Designing a minibinder against a Fusarium heterokaryon incompatibility domain-containing protein

The starting design is an 85-residue minibinder that lays its first strand alongside a strand of the target, a heterokaryon incompatibility domain-containing protein from Fusarium, and rests a helix beside that pairing. The structures and effects described here are a model's predictions, plausible but untested by experiment.

Target sequence: MPSLNRYFYEPLSAQDAVRLIVLYPATDQEVPLTCSIIQHRLSTQALGYYAVSYAWGKHQFSATLEIKCDGTSSNSLRITPNVDVLLRCLRASDETRCWWIDAICLDQENDAEKAEQIPAMGRIFAQAQQVHIWLGPRTR

Starting design: RERTVLVVLRRLPGNVWGFEMIVDDEDAEEPTVIRGLFIVDEDDDDDYEFIPLDDEDLDEEIKELLEEAEEAFKKFLKKLRKARQ

Backbone model:
């Protein structure tokens, strides 16, 4: 039975680097969430991506996102149930898509990096092909 | 009963944003989609005009969600303007 080690973020490679999630498709919504995390320089504009803006829910990190690494290795990132539902809503059935989502693309344990990235969020949203504002699940 | 609400924005020329609010109720066969345009004054994040592209009467519950989506759009604009400074 494989156990996944905790995912640790690699440092951003440049002042204008941001992380993007390469979200892998699945035809069945119950398939576990998997992605890769890549770095993209805003100055190059070489990659198209979508961005998500949303209000955070409860900080209960009870769900898991598998991060594909080199070749066969994978690590895990704990995520909230809100982020779990969001990713399943965004996941395509047959194609990979790149997303910027602050809950995952920012290293939440690195305050210095967050302080540098938060001012750049306007640029991140401006360069995105679409911006999705997810107002979440709700009951009537 | 549960529902999800998603707002999709696309930047258009002239400080215009294409807008779709997608309301997906778990009991419905298809989602409700409300479309429109936001015309934004670049100097003031409270100064925008919403132009609906659908002319159907909306029930009160959908109207309430649309008001919430407009508030979310205002918060989004504030994020953009903060970064331009």
């Amino acid at each position: 039975m494989p156990s996944l080690n905790r995912y640790f973020y690699e440092p951003l490679s440049a002042q204008d680097a941001v992380r993007l999630i390469v979200l892998y498709p699945a035809t069945d919504q119950e398939v576990p969430l998997t992605c890769s995390i890549i770095q993209h320089r805003l100055s190059t504009q070489a990659l198209g991506y979508y961005a998500v803006s949303y209000a955070w829910g409860k900080h209960q990190f009870s769900a898991t996102l598998e991060i594909k690494c080199d070749g066969t290795s994978s690590n895990s990132l704990r995520i909230t149930p809100n982020v779990d539902v969001l990713l399943r809503c965004l996941r395509a059935s047959d194609e990979t898509r790149c997303w910027w989502i602050d809950a995952i693309c920012l290293d939440q344990e690195n305050d210095a990096e967050k302080a540098e990235q938060i001012p750049a969020m306007g640029r991140i949203f401006a360069q995105a092909q679409q911006v999705h504002i997810w107002l979440g699940p709700r009951t009537r | 009963r549960e529902r999800t609400v998603l707002v999709v924005l696309r930047r258009l020329p002239g400080n215009v944003w294409g807008f779709e609010m997608i309301v997906d109720d778990e009991d419905a066969e298809e989602p409700t989609v409300i479309r429109g345009l936001f015309i934004v004054d670049e100097d003031d994040d409270d100064d925008y005009e919403f132009i609906p592209l659908d002319d159907e009467d909306l029930d009160e519950e959908i109207k309430e969600l649309l008001e919430e989506a407009e508030e979310a759009f205002k918060k989004f604009l504030k994020k953009l303007r903060k970064a331009r400074q």

Backbone hydrogen bonds run from the binder's Arg1, Arg3, Val5, Val7 and Leu9 to the target's stretch between Arg140 and Val131. On one face of the paired strands, the binder's Leu6 and Val8 meet the target's His132. On the other, the binder's Val5, Val7 and Leu9, joined by Ala72, Phe76 and Leu80 from the helix, cover a hydrophobic patch made of the target's Phe125, Val131, Ile133 and Leu135. Further along, the binder's Glu61 and Glu68 form salt bridges with the target's Arg140 and Arg138, respectively. This design is the first running best.

1. With threonine in place of Val8 and arginine in place of Gln85, the candidate comes out behind in the prediction. Thr8 keeps valine's contact with the target's His132 and adds a hydrogen bond to it, while position 85, at the binder's tip, stays clear of the target either way. The contacts do not explain the setback, and neither replacement can be singled out.

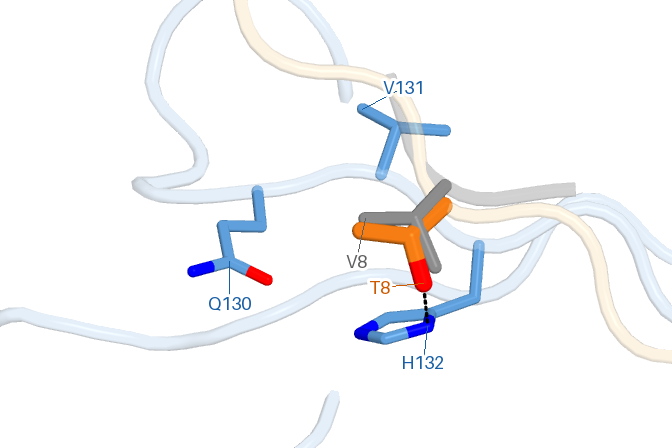
Threonine in place of Val8 near the target's Gln130, Val131 and His132, with the old side chain gray, the new one orange and the target's residues blue. These views use one predicted model apiece and draw its polar contacts as dashes; only those that persist from model to model count as bonds in the text.

2. Glutamine in place of Arg10 weakens the modelled interaction. At this end of the binder's strand, arginine lies against the target's Gln130, whereas glutamine only grazes Gln129 and Gln130. The shorter side chain probably covers less of this polar edge, and the starting design stays the running best.

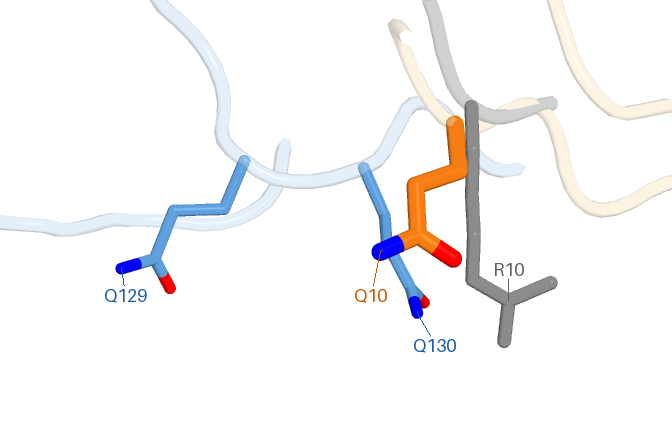
Glutamine in place of Arg10, beside the target's Gln129 and Gln130.

3. Methionine in place of Glu2 comes out ahead in the prediction and is carried forward. Glutamate, early in the binder's first strand, only brushes the target's Pro137, Arg138 and Thr139; methionine settles against Pro137. An uncharged side chain may be easier to place beside the proline ring, so the gain could reflect shedding the carboxylate as much as making the contact.

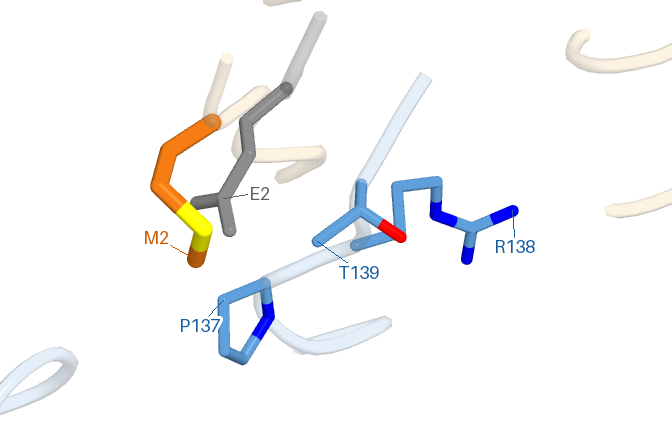
Methionine in place of Glu2, with the target's Pro137, Arg138 and Thr139.

4. The candidate with valine in place of Leu65 falls behind in the prediction. Leucine reaches from the binder's helix to the target's Arg138, whose long aliphatic stem offers a nonpolar surface. Valine seems too short to do so, and it is also less comfortable in a helix. Further along, the binder's Leu80 loses its contact with the target's Phe125.

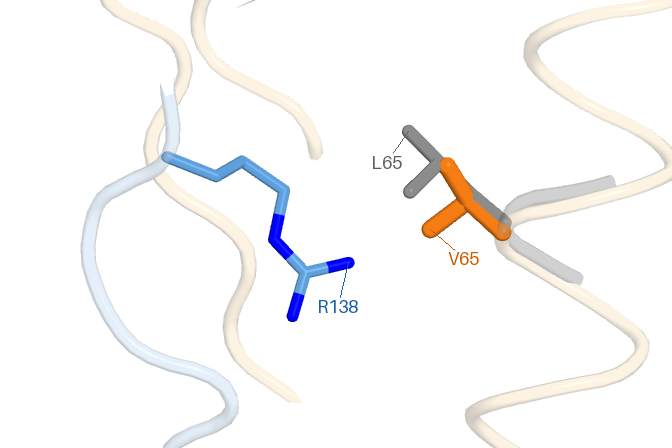
Valine in place of Leu65, near the target's Arg138.

5. Arginine in place of Lys75 leaves the modelled interaction about the same. Neither side chain makes lasting contact with the target from this helix position, and the charge is conserved. The running best keeps its lysine.

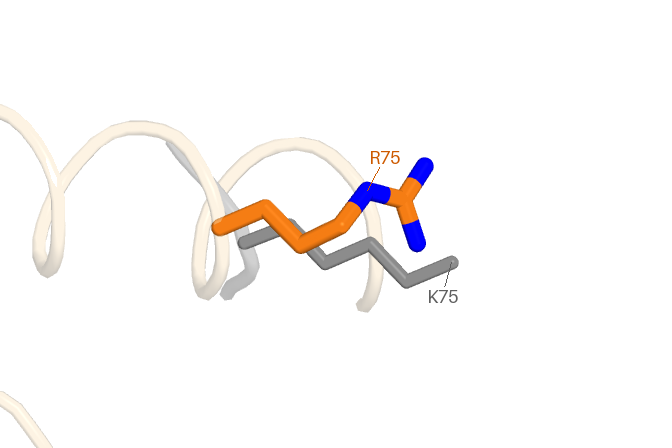
Arginine in place of Lys75, with no target residue near enough to draw.

6. Phenylalanine in place of Ala72, together with tyrosine in place of Phe76, makes the modelled interaction much weaker. Phe72 keeps alanine's contact with the target's Ile133 and also reaches Ser53, while Tyr76 lies against the target's Phe125 and Val131 as before. Elsewhere, the binder's Val5 loses touch with the target's Arg138. The extra bulk may crowd the helix against the paired strands, although the two replacements cannot be judged separately.

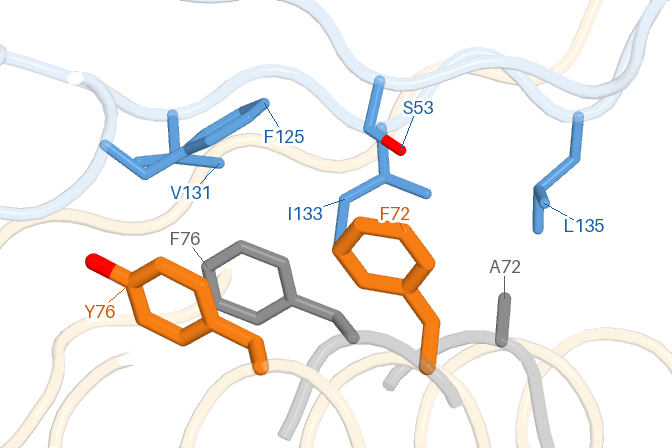
Phenylalanine in place of Ala72 and tyrosine in place of Phe76, among the target's Ser53, Phe125, Val131, Ile133 and Leu135.

7. With phenylalanine in place of Leu9 and valine in place of Leu80, the candidate lands far behind in the prediction. Phe9 preserves the backbone hydrogen bond to the target's Val131 and still touches Ile133, but gives up side-chain contact with Val131. Val80 meets the target's Ala126 instead of Phe125. Both changes plausibly spoil the fit over the hydrophobic patch, in unknown proportions.

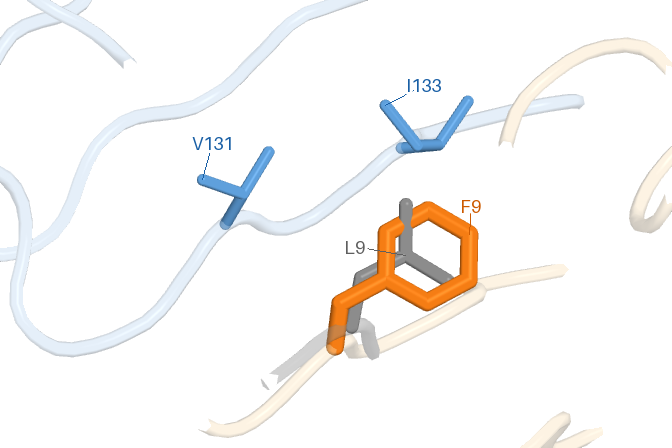
Phenylalanine in place of Leu9, beside the target's Val131 and Ile133.

8. Isoleucine in place of Leu80 comes out level in the prediction. It rests on the target's Phe125 just as leucine does, which suggests that this helix position accepts either shape of a hydrophobic side chain this size. Leucine stays in the running best.

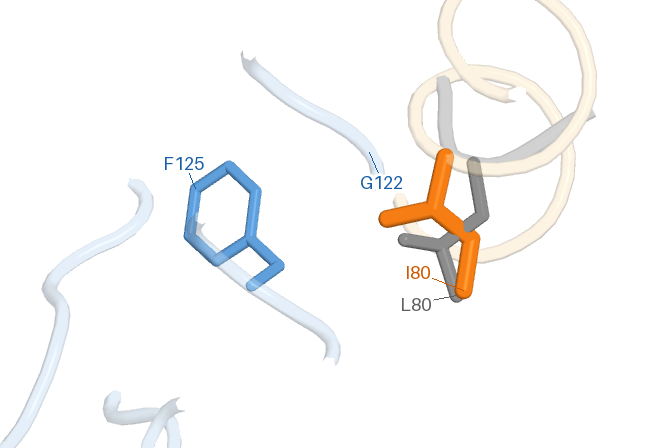
Isoleucine in place of Leu80, near the target's Gly122 and Phe125.

9. The modelled interaction weakens sharply with aspartate in place of Val7. Mid-strand, the new residue retains both the backbone hydrogen bond and the contact with the target's Ile133, but it brings a carboxylate into nonpolar surroundings, probably at a high cost in lost hydration. Aspartate is also a poor strand former. Further along, the binder's Val5 loses its backbone bond to the target's Gly136, and Met2 leaves the target's Pro137.

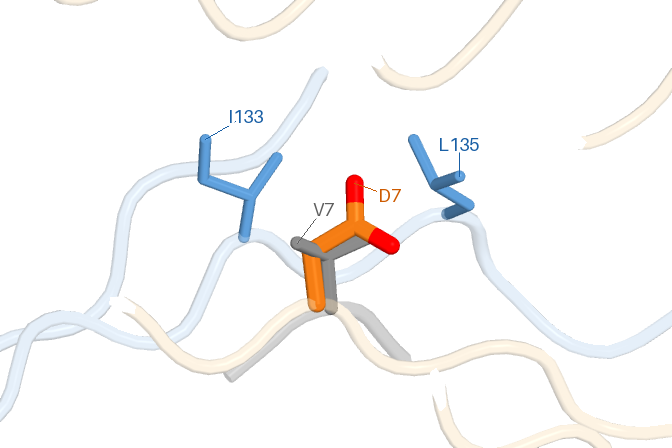
Aspartate in place of Val7, next to the target's Ile133 and Leu135.

10. Methionine in place of Phe19, combined with leucine in place of Phe76, strengthens the modelled interaction, and both enter the running best. Position 19, on the binder's second strand, has no persistent contact with the target before or after. Leu76 covers the target's Phe125 and Val131 as phenylalanine does, while the binder's Val7 trades the target's Ile133 for Leu135. Slimmer side chains may let the helix and strands nest better, but the credit belongs to the pair.

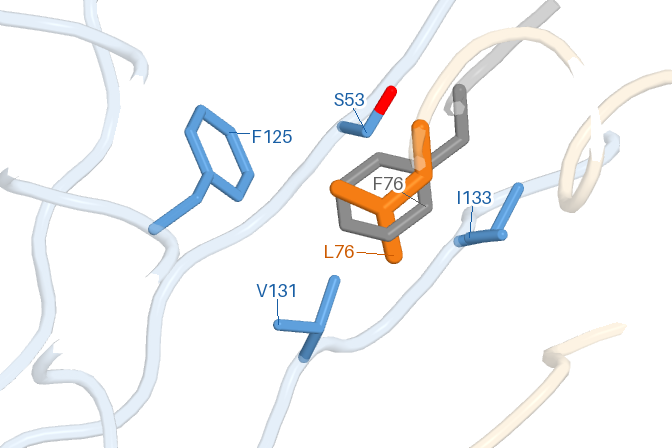
Leucine in place of Phe76, with the target's Ser53, Phe125, Val131 and Ile133.

11. Glutamate in place of Leu80 puts the candidate behind in the prediction. Leucine now touches both Phe125 and Ala126 of the target, and glutamate holds only Ala126. Set beside the isoleucine result, this suggests that position 80 needs a nonpolar side chain able to reach the Phe125 ring.

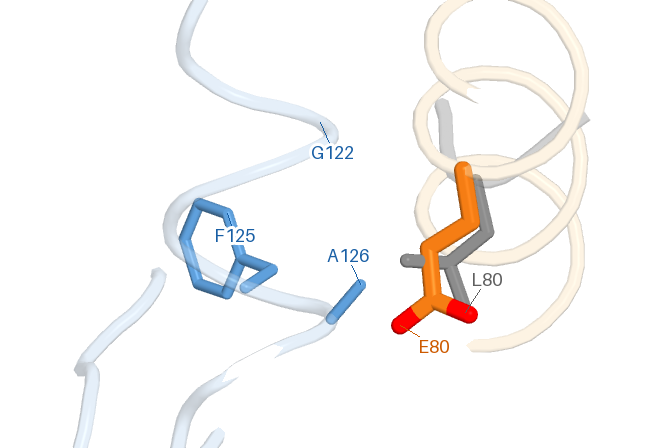
Glutamate in place of Leu80, near the target's Gly122, Phe125 and Ala126.

12. With asparagine in place of Arg1, the modelled interaction is essentially unchanged. The binder's first residue bonds to the target's Arg140 through its backbone, which asparagine does too, so the side chain appears to matter little. Arginine is retained.

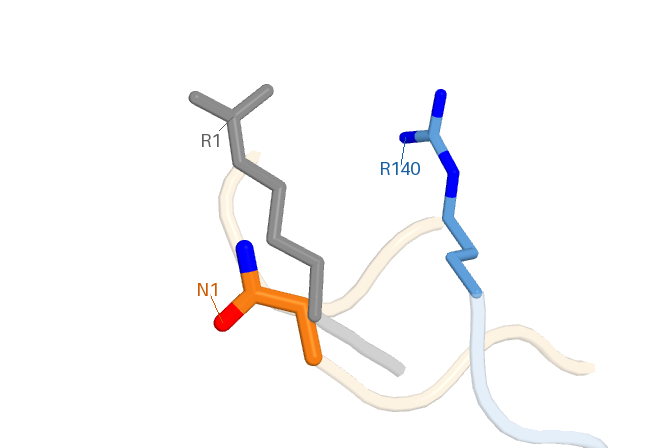
Asparagine in place of Arg1, beside the target's Arg140.

13. Lysine in place of Leu9 and serine in place of Asp25 leave the candidate far behind in the prediction. Lys9 loses leucine's backbone bond to the target's Val131 and its contacts with Val131 and Ile133, merely skimming Gln129. Ser25, on the second strand, gives up a salt bridge that aspartate makes with the target's Arg140. The binder also sits differently, with its Thr4 now bonding to the backbone of the target's Leu135. A charge at the hydrophobic patch and the missing salt bridge could each contribute.

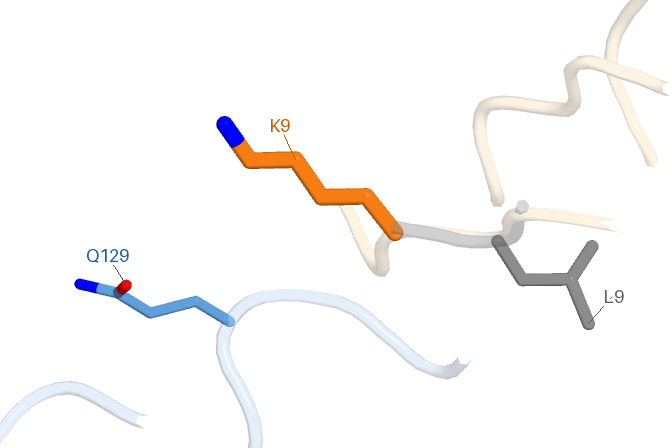
Lysine in place of Leu9 near the target's Gln129, with the old binder superimposed on the new pose.

14. Glutamate in place of Lys78 makes no real difference in the prediction and is not kept. This helix position does not engage the target with either residue, which probably explains why even a charge reversal is tolerated.

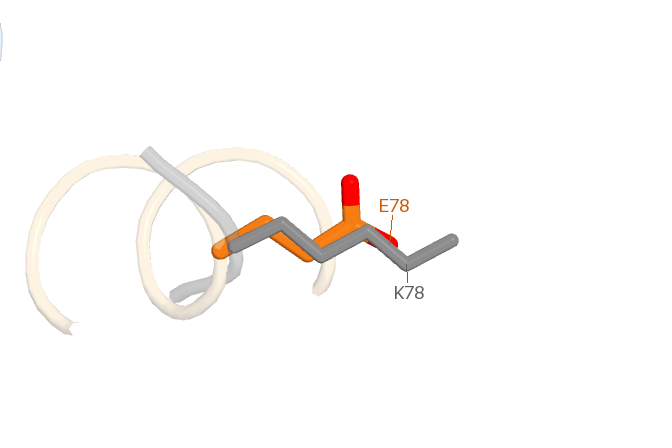
Glutamate in place of Lys78, with no target residue within drawing range.

15. The modelled interaction gets stronger with glycine in place of Ala72, giving a new running best. Alanine presses on the target's Ile133, whereas glycine scarcely reaches it. Its neighbors gain, however: the binder's Val7 recovers Ile133 and its Glu68 meets the target's Leu135. Glycine usually destabilizes a helix, but here removing a methyl group may let the helix settle closer, consistent with the poor showing of the candidate carrying Phe72.

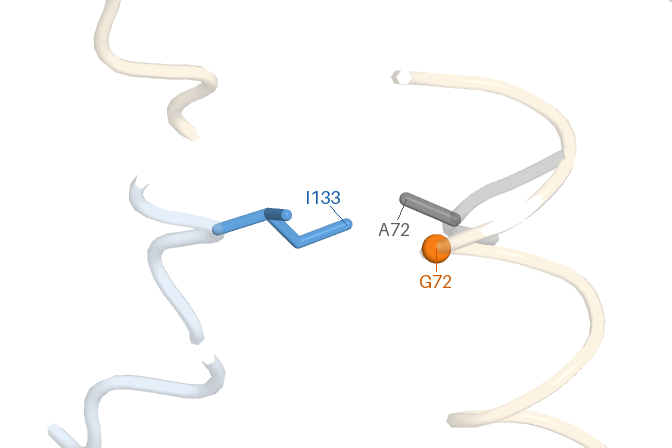
Glycine in place of Ala72, opposite the target's Ile133.

16. A candidate with alanine in place of Leu76 and glutamine in place of Lys79 drops far behind in the prediction. Alanine loses leucine's contacts with the target's Phe125 and Val131. Lys79, which by now lies against Phe125, gives way to a glutamine that only grazes the target's Met121 and Gly122. Uncovering Phe125 and its surroundings is the likely cost, though it cannot be divided between the two replacements.

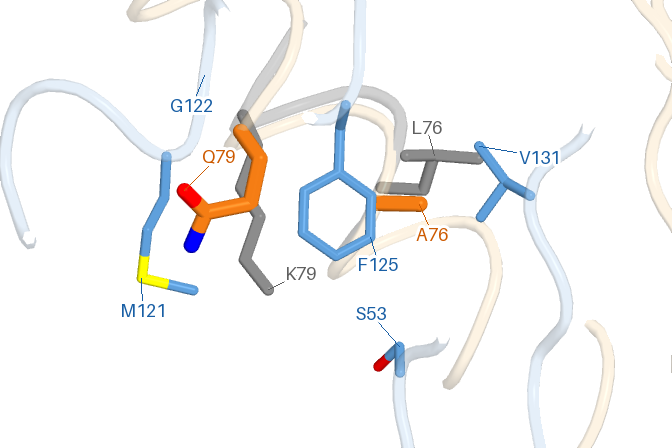
Alanine in place of Leu76 and glutamine in place of Lys79, with the target's Ser53, Met121, Gly122, Phe125 and Val131.

17. Proline in place of Leu9 greatly weakens the modelled interaction. It still touches the target's Ile133, but the backbone hydrogen bond to Val131 disappears, as might be expected of a residue with no amide hydrogen. The binder's Arg10 also leaves the target's Gln130, and its Leu6 leaves the target's Leu90, suggesting that the disturbance spreads along the strand.

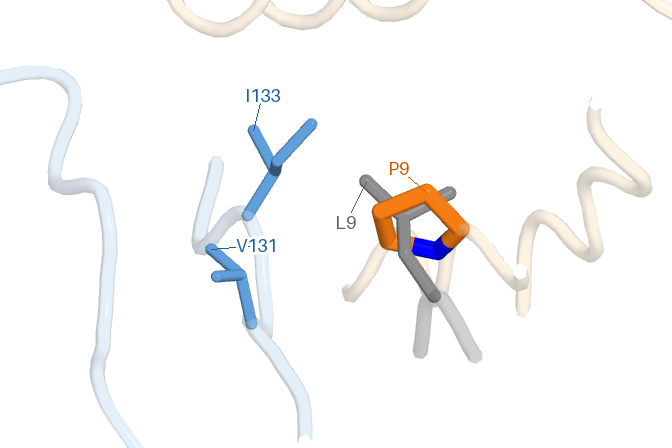
Proline in place of Leu9, beside the target's Val131 and Ile133.

18. Glutamine in place of Met2 runs about even in the prediction, so methionine stays. Like the original glutamate, glutamine makes only glancing contact with the target's Pro137, Arg138 and Thr139. Methionine's contact with the proline thus looks dispensable, and its earlier advantage may owe more to removing the charge.

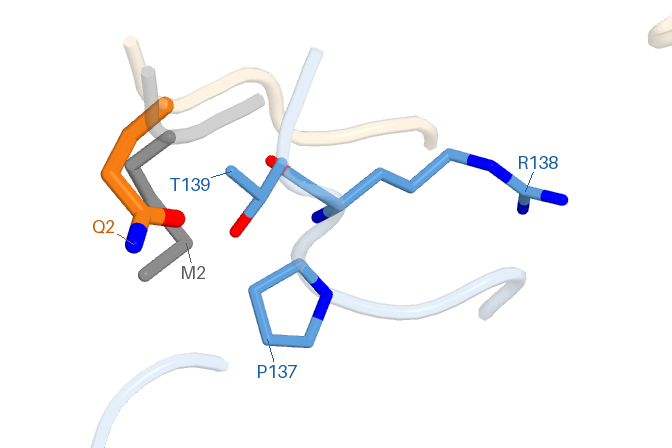
Glutamine in place of Met2, with the target's Pro137, Arg138 and Thr139.

The best design overall is candidate 15, which carries Met2, Met19, Gly72 and Leu76. It comes out far ahead of the start in the prediction, and its interface is modelled with confidence.

Final design: RMRTVLVVLRRLPGNVWGMEMIVDDEDAEEPTVIRGLFIVDEDDDDDYEFIPLDDEDLDEEIKELLEEAEEGFKKLLKKLRKARQ

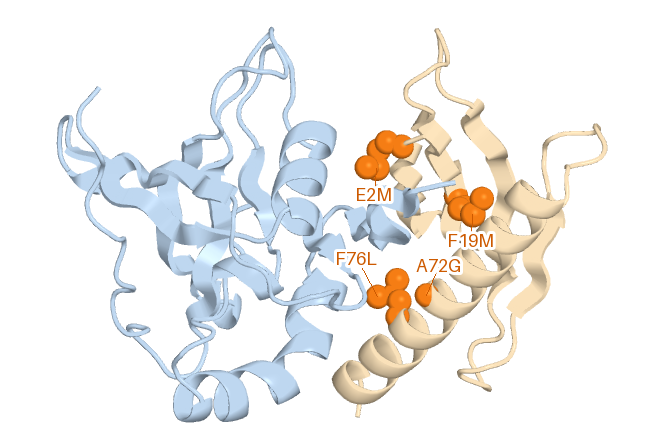
The whole final complex, with the target pale blue, the binder pale orange and the side chains that differ from the start as orange spheres.

Against this target, the predictions favor an unbroken strand pairing from Val131 to Arg140, with the adjoining hydrophobic patch snugly covered. On the binder's strand, that means valine at position 7 and leucine at 9, with a long side chain such as arginine at 10 and an uncharged one at 2. On its helix, they favor leucine at 65 against the target's Arg138, the smallest possible residue at 72 opposite Ile133, and medium-sized hydrophobics against Phe125: leucine at 76, and leucine or isoleucine at 80. The binder's Lys79 also touches Phe125, and its Asp25, Glu61 and Glu68 pair with the target's arginines, though none of these is varied alone. Positions 1, 75 and 78 tolerate the replacements tried. The things to avoid are charges on the hydrophobic patch, proline in the pairing strand and shortening the side chains at 10 or 65. Judging from paired replacements only, extra bulk at 9, 72 or 76 and trimming 76 to alanine also look unfavorable.